# A minibinder against a pyridoxamine 5'-phosphate oxidase domain protein

The target was a pyridoxamine 5'-phosphate oxidase N-terminal domain-containing protein from Gammaproteobacteria.

Target sequence: MSRDENAAARVRAQEFCAAISTLTLATCNQDSPWAATVFFAADSKFNLYFVSDHRTQHGRDMAANEKVAATINPDCDNWNDVAGLQIRGTVSIVDGVERAKALALYFKKFPQIDALFARPEGEHEETIAARLKAANFYKLKPEMIRVIDNEKGFGYRQEFAP

Starting binder: MSDDEIAKAIIKAVLDLTERFDDNDDDIEEVLKKLRTLLRIAKKRLAEAEDEDASDATKRRLRRVVPIVEIFIALFEEELDNDDDDDDQ

The two are predicted to dock like this:
């Protein structure tokens, strides 16, 4: 893959991550796959941060098996409009400074979601603290990203390792 | 500068500080010092907006910024405590 093709693929991937609010997370435990939709925010290295409850099926799967996949793509009703990202990587729980980074990325991407982490008018202080303590932040660290974009030509596929 | 612009600038500053720490450009104590300065600014601006009887939207945006900065301070303070404990071993 040429340097120019790699750079173009990275730019397109950044555009998908900025424009699309959710990813579909694929998890697997003992050959039993699962899929779930989560809100996410991305950093410049394509780390994908999302919040989820550890008691969900995908939460339990991630605790047992860090290997995951994801897709980030809009709906479409035309084969020529098929576009998005296919991602393979590993997942971990983040805390400390990396959790602070994830929160900052969320507030930048989802201003309307910040009520979970802000002090709304009239809300009790320990409710905000309890929400912060209960929220698990996960990081999907991508090992490979495939860009699909049929508008650039039917079957257009570009891969890169972030 | 409008209060909405100030709120956005503070959030951007928090993100920039987090990135500088990730890049090893600033140590954790320097980051905390800057975060505490941002908190003072946010609290002062909120108090001014309340005294001026600013719009409900303006006051709400500033009320959101304060706990956001407080959360980041707590997270960086936790990281500082963990580093000190590990280094003592």
């Amino acid at each position: 893959m040429s340097r120019d093709e790699n750079a173009a693929a990275r730019v397109r991937a950044q555009e998908f991550c900025a424009a699309i609010s959710t990813l579909t997370l694929a998890t697997c435990n003992q050959d039993s796959p699962w899929a779930a939709t989560v809100f996410f925010a991305a950093d410049s290295k394509f780390n994908l941060y999302f919040v989820s409850d550890h008691r969900t099926q995908h939460g339990r799967d991630m605790a047992a098996n860090e290997k995951v996949a994801a897709t980030i793509n809009p709906d479409c009703d035309n084969w020529n409009d098929v576009a998005g990202l296919q991602i393979r990587g590993t997942v971990s729980i983040v805390d400390g400074v990396e959790r602070a980074k994830a929160l900052a990325l969320y507030f930048k991407k989802f201003p309307q979601i910040d009520a979970l982490f802000a002090r709304p008018e009239g809300e009790h202080e320990e409710t905000i603290a309890a929400r912060l303590k209960a929220a698990n932040f996960y990081k999907l660290k991508p090992e490979m990203i495939r860009v699909i974009d049929n508008e650039k030509g039917f079957g257009y596929r570009q891969e890169f390792a972030p | 500068m409008s209060d909405d612009e100030i709120a956005k600038a503070i959030i951007k500053a928090v993100l920039d500080l987090t990135e500088r720490f990730d890049d090893n450009d600033d140590d954790i104590e320097e980051v905390l010092k800057k975060l505490r300065t941002l908190l003072r600014i946010a609290k002062k601006r909120l108090a001014e907006a309340e005294d001026e009887d600013a719009s409900d939207a303006t006051k709400r945006r500033l009320r959101r910024v304060v706990p956001i900065v407080e959360i980041f301070i707590a997270l960086f303070e936790e990281e500082l405590d963990n580093d000190d404990d590990d280094d003592d071993q």

All structures and effects on binding described here were computer predictions, so they are informed guesses rather than measurements.

## Helix 3 and the helix 1 region

The first mutant combined p.Asp22Glu, p.Glu70Phe and p.Leu75Phe. In the parent, binder Asp22 formed a salt bridge with target Lys101, Leu75 packed against target Arg99 and Ala100, and Glu70 had no lasting contact. The mutant scored below the parent. It could not be placed reliably on the target, which left its contacts unknown and no way to single out one mutation.

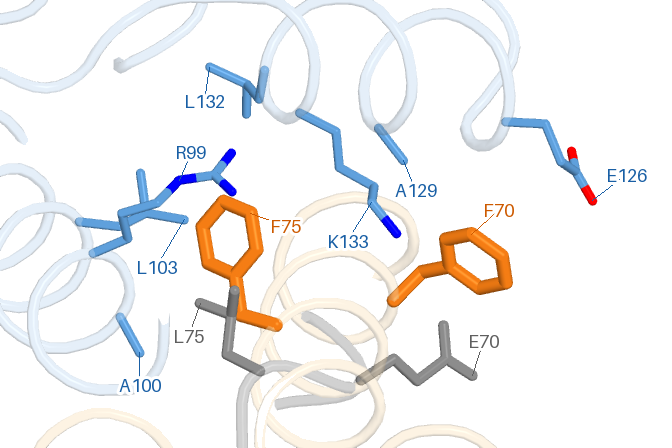
Binder p.Leu75Phe and p.Glu70Phe with target residues including Arg99, Ala100 and Leu132, with old side chains in gray, new ones in orange and the target's in blue. Only one of the repeated predictions is pictured each time, with dashes for its possible hydrogen bonds; the text counts only contacts that most of the models share.

Next came p.Asp22Thr, p.Glu70Gln and p.Phe72Leu. Binder Asp22 had paired with target Lys101, Glu70 had no steady partner, and Phe72 had rested on target Ala100, Leu103 and Ala104. This set was expected to reduce affinity, and it gave no dependable pose. Threonine cannot form a salt bridge, and leucine may have covered less of the nonpolar patch than the ring did.

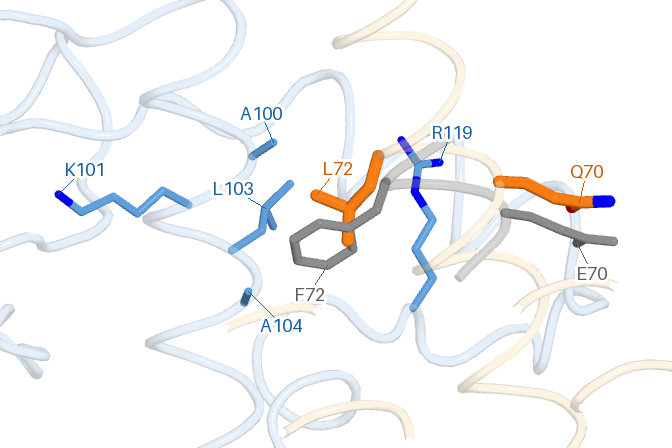
Binder p.Phe72Leu and p.Glu70Gln with target residues including Ala100, Leu103 and Ala104.

Another mutant carried p.Leu15Gln, p.Val66Ala and p.Ile68Met. Binder Leu15 had touched target Ala104 and Ile68 had touched target Phe107, while Val66 made no regular contact. The mutations were predicted to destabilize the complex, and the binder's position became uncertain. A polar amide at 15 was plausibly a poor match for the methyl group of Ala104, though the other mutations may have contributed.

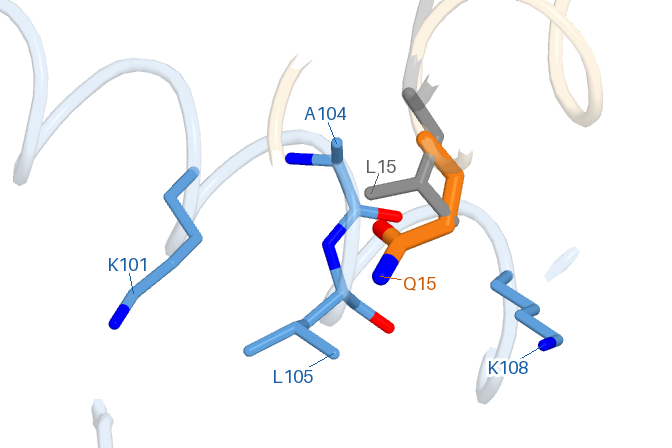
Binder p.Leu15Gln with target Lys101, Ala104, Leu105 and Lys108.

The mutation p.Leu75Phe was then combined with p.Asp23Val and p.Glu79Gln. Binder Leu75 had lain against target Arg99 and Ala100 and Glu79 against target Val97, whereas Asp23 had no steady contact. The combination was expected to enhance affinity greatly, and it became the parent.

Phe75 kept the leucine's partners and also reached target Phe137. Gln79 packed on target Gly96 and Val97 and hydrogen-bonded to the Val97 backbone, while Val23 found no stable partner. The pose shifted too: binder Leu15 gained target Phe107, Thr18 moved from target Lys101 to Ala104, and Glu19 formed a salt bridge with target Lys108. A larger ring and a neutral amide probably fitted this end of the site better. Phe75 had also been in the first mutant, however, so any benefit depended on the accompanying mutations.

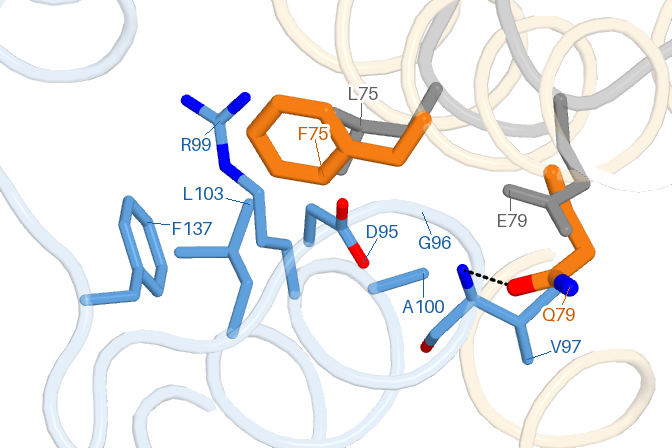
Binder p.Leu75Phe and p.Glu79Gln with target residues including Gly96, Val97, Arg99 and Phe137.

## The packing face of helix 3

The new parent received p.Phe72Leu and p.Glu78Arg. Binder Phe72 now sat on target Ala100, Leu103, Ala104 and Phe107. Glu78 lay against target Asp95 and Gly96, with a hydrogen bond to the Gly96 backbone and a salt bridge to target Arg99. The mutant scored far below the parent and had no trustworthy pose. Arginine at 78 would have brought a positive charge up to Arg99, a likely penalty on top of the lost ring at 72.

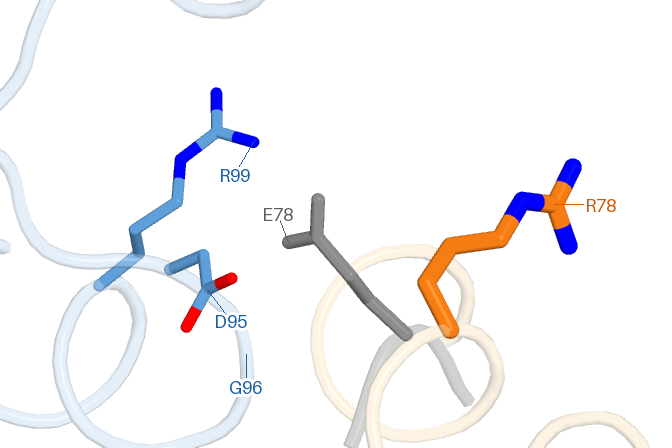
Binder p.Glu78Arg with target Asp95, Gly96 and Arg99, with the mutant laid onto the parent's pose.

The mutations p.Leu15Glu, p.Ile71Leu and p.Phe72Asn all fell on nonpolar contacts. Binder Leu15 had touched target Ala104 and Phe107, Ile71 had touched target Ala129 and Leu132, and Phe72 had covered the patch around target Leu103. A large drop in affinity was predicted, and no convincing binding mode emerged. Burying a carboxylate and an amide against a greasy surface probably cost more than the conservative swap at 71.

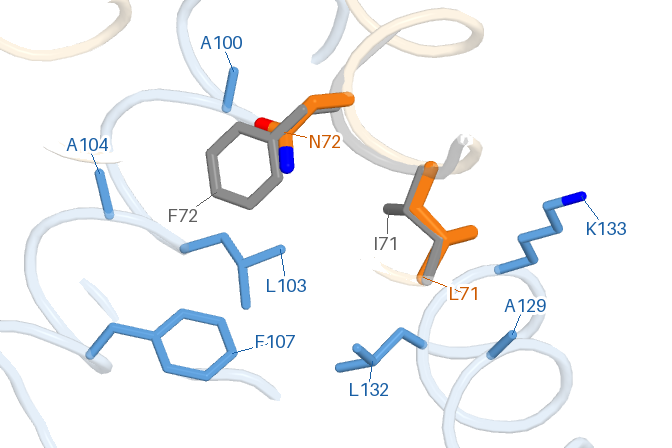
Binder p.Phe72Asn and p.Ile71Leu with target residues including Leu103, Phe107 and Leu132, with the mutant laid onto the parent's pose.

In the following mutant, p.Leu15Gln was joined by p.Arg64Ile and p.Gln79Lys. Binder Leu15 had packed on target Ala104 and Phe107, and Arg64 on target Phe117 and Glu125, forming a salt bridge with the latter. Gln79 had met target Gly96 and Val97, including the Val97 backbone. These mutations were predicted to destabilize the complex severely, leaving the pose unresolved. Each could have hurt, by making a nonpolar contact polar, removing an ion pair or disturbing the backbone hydrogen bond.

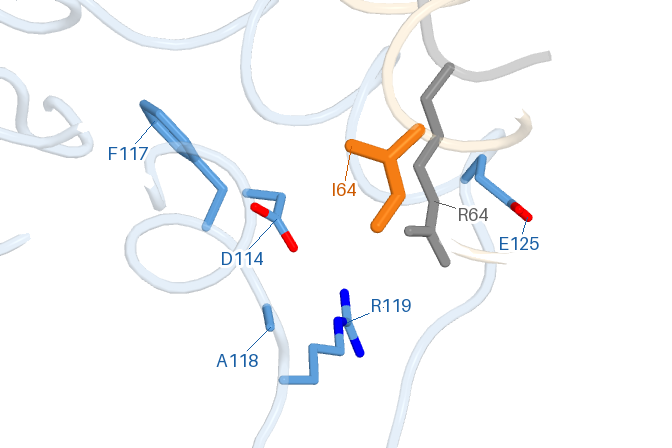
Binder p.Arg64Ile with target residues including Asp114, Phe117 and Glu125.

Then p.Pro67Gly, p.Phe72Val and p.Gln79Leu were made together. Binder Pro67 had only grazed target Ala129, Phe72 had filled the patch around target Leu103, and Gln79 had hydrogen-bonded to target Val97. The result ranked far below the parent, with no reliable placement. Valine was presumably too small for that patch, leucine's side chain cannot hydrogen-bond, and glycine may have loosened the helix.

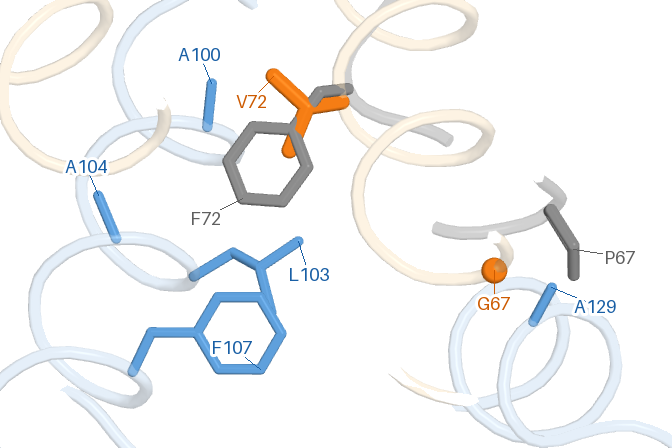
Binder p.Phe72Val and p.Pro67Gly with target Ala100, Leu103, Ala104, Phe107 and Ala129.

A cluster of mutations followed: p.Phe75Asn, p.Phe76Trp and p.Glu78Gln. Binder Phe75 had contacted target Arg99, Ala100 and Phe137, Phe76 had contacted target Val97 and Ala100, and Glu78 had paired with Arg99. Affinity was expected to fall sharply, and the model settled on no clear pose. Losing the ring at 75 and the charge at 78 were plausible causes, as was crowding by tryptophan.

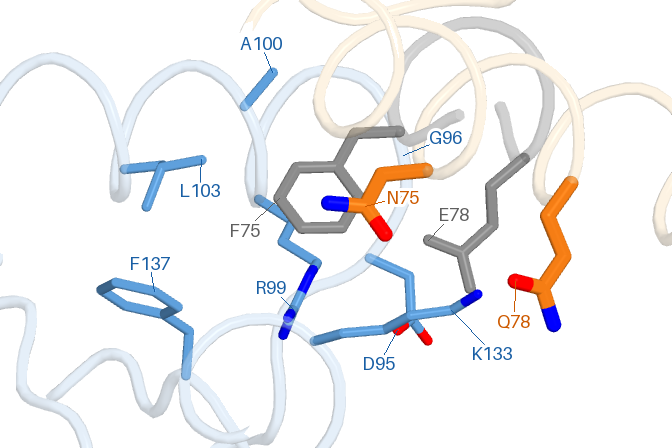
Binder p.Phe75Asn and p.Glu78Gln with target residues including Gly96, Arg99 and Phe137.

## The end of helix 1, its loop and the start of helix 3

One mutant paired p.Phe21Val with p.Ile28Glu. Binder Phe21 had packed on target Val97, while Ile28 in helix 2 had no steady target contact. It scored far below the parent. Val21 hardly reached Val97, and Glu28 now lay against that residue. Exchanging an aromatic neighbor for a charged one probably suited the valine poorly, and losing Ile28 may also have weakened the binder's own packing.

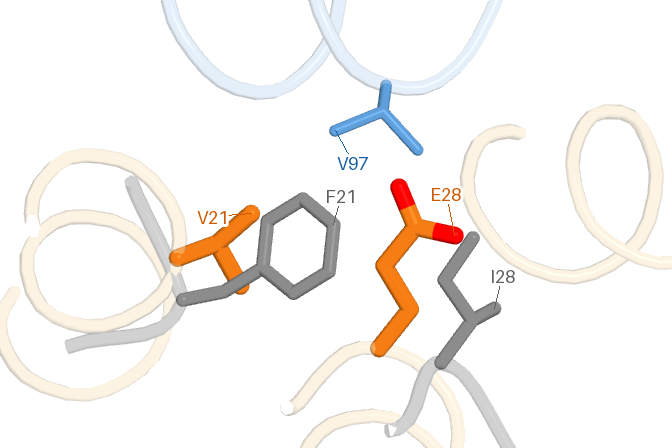
Binder p.Phe21Val and p.Ile28Glu with target Val97.

The pair p.Glu19Leu and p.Arg64Lys altered residues that both formed salt bridges, binder Glu19 with target Lys108 and binder Arg64 with target Glu125. Arg64 had also leaned on target Phe117. The mutations were predicted to stabilize the complex substantially, and this mutant became the parent.

Leu19 packed on target Ala104 and Leu105. Lys64 formed a salt bridge with target Asp114, the partner Arg64 had used in the starting design, and binder Asp22 lost its contact and salt bridge with target Lys101. Extra nonpolar packing may have outweighed the lost ion pairs, since such pairs often add little when exposed to water. Neither mutation was tested alone.

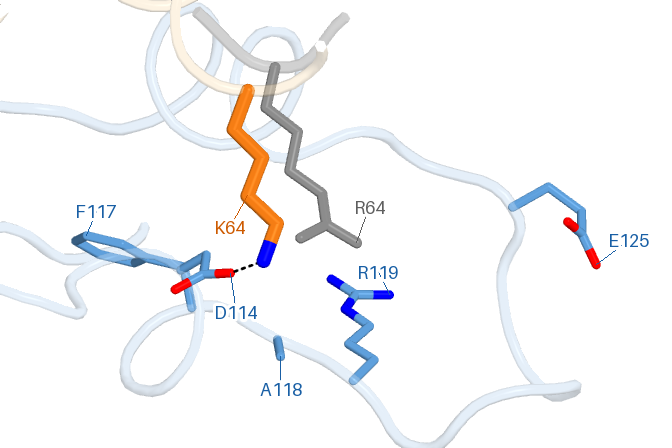
Binder p.Arg64Lys with target residues including Asp114, Phe117 and Glu125.

With p.Asn24Pro and p.Arg63Tyr, the changes fell on binder residues that had no consistent target contact. The pair was expected to reduce affinity greatly. Tyr63 packed on target Arg119 and Pro24 had no steady partner, so the contacts did not explain the loss. Proline may have forced an unfavorable shape on the loop.

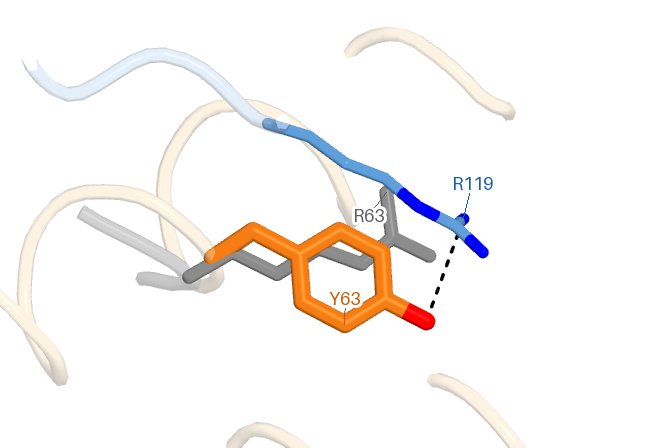
Binder p.Arg63Tyr with target Arg119.

## The margins of the interface

Neither binder residue changed by p.Ile11Met and p.Lys33Arg had touched the target steadily. The mutant scored about level with the parent, which was retained. Met11 reached target Phe107, and Arg33 remained without a partner. Binder Phe75 gained target Lys133, while Glu78 lost target Asp95. Methionine may have added little because binder Leu15, Ile68 and Phe72 already packed on Phe107.

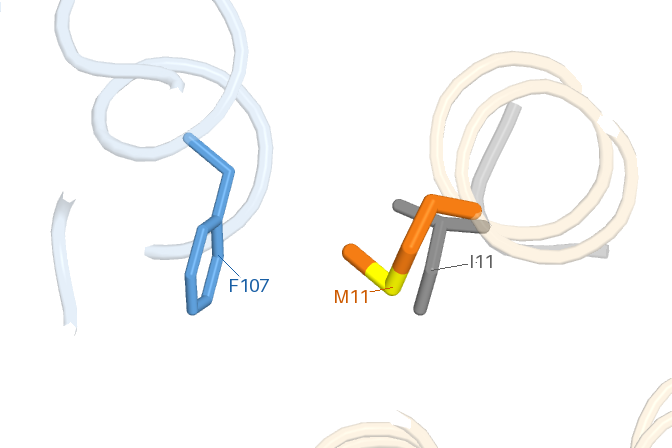
Binder p.Ile11Met with target Phe107.

The mutations p.Asp51Glu and p.Pro67Leu replaced binder Asp51, which had no regular contact, and Pro67, which just brushed target Ala129. Predicted affinity was essentially unchanged, and the parent stayed. Leu67 packed on target Glu125, Glu126 and Ala129, binder Ile68 gained target Ile113, and Glu51 made no steady contact. This acidic edge perhaps offered little reward for a hydrophobic side chain.

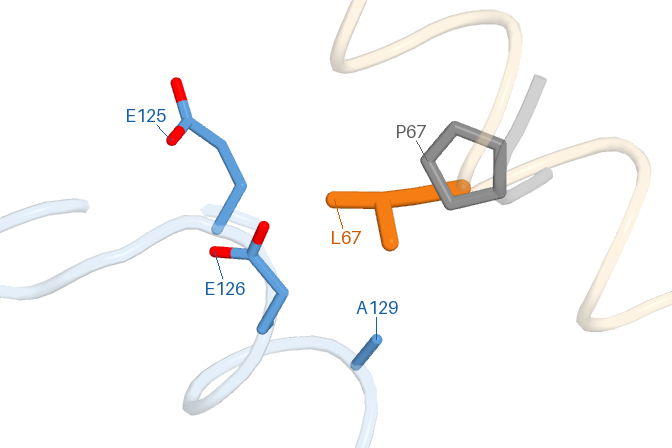
Binder p.Pro67Leu with target Glu125, Glu126 and Ala129.

A further mutant brought together p.Ile11Met, p.Glu30Asp and p.Arg63Tyr, all at binder positions without stable target contacts. It was predicted neither to stabilize nor to destabilize the complex appreciably, and it was not carried forward. Met11 again met target Phe107, Tyr63 only skimmed target Arg119, Asp30 had no partner, and binder Glu78 again lost target Asp95. That Tyr63 was tolerated here suggested Pro24 as the likelier cause of the earlier drop, although the backgrounds differed.

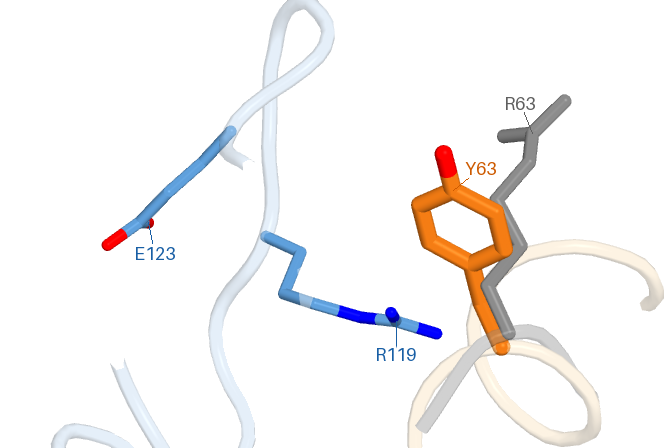
Binder p.Arg63Tyr with target Arg119 and Glu123, with the parent laid onto the mutant's pose.

## The complex and the target's preferences

The best design carried p.Glu19Leu, p.Asp23Val, p.Arg64Lys, p.Leu75Phe and p.Glu79Gln. It scored far above the starting binder, and its interface was predicted with confidence.

Final binder: MSDDEIAKAIIKAVLDLTLRFDVNDDDIEEVLKKLRTLLRIAKKRLAEAEDEDASDATKRRLRKVVPIVEIFIAFFEEQLDNDDDDDDQ

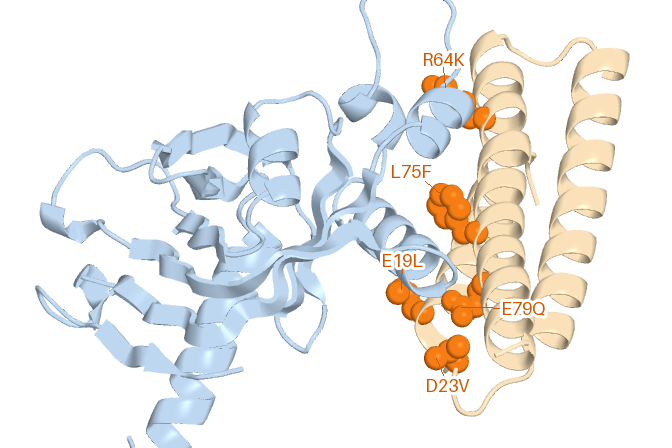
The whole final complex, with the target in pale blue, the binder in pale orange and side chains that differ from the start as orange spheres.

The predictions favored broad nonpolar coverage of the target helix running from Val97 to Lys108. Binder Phe72 sat at the center, on target Ala100, Leu103, Ala104 and Phe107, and every mutant that replaced it scored lower, though always alongside other mutations. Aromatic rings also served at binder 21 and 76, against target Val97, and at 75, reaching target Phe137. Leucines at binder 15 and 19, together with Thr18, covered the area around target Ala104. Binder Ile68 met target Phe107, and Ile71 met target Ala129 and Leu132.

At the ends of this patch, the predictions favored matched polar groups: an acid at binder 78 for target Arg99 and the Gly96 backbone, glutamine at 79 for the target Val97 backbone, and a positive charge at 64 near target Asp114. Salt bridges to target Lys101 and Lys108 appeared dispensable.

The models argued against polar residues at binder 15, 72 and 75, smaller ones at 21 and 72, a positive charge at 78 or 79, and probably proline at 24. Extra contacts from binder 11, 63 and 67 brought no predicted gain. Because every mutant combined mutations, these preferences remained inferences about individual positions.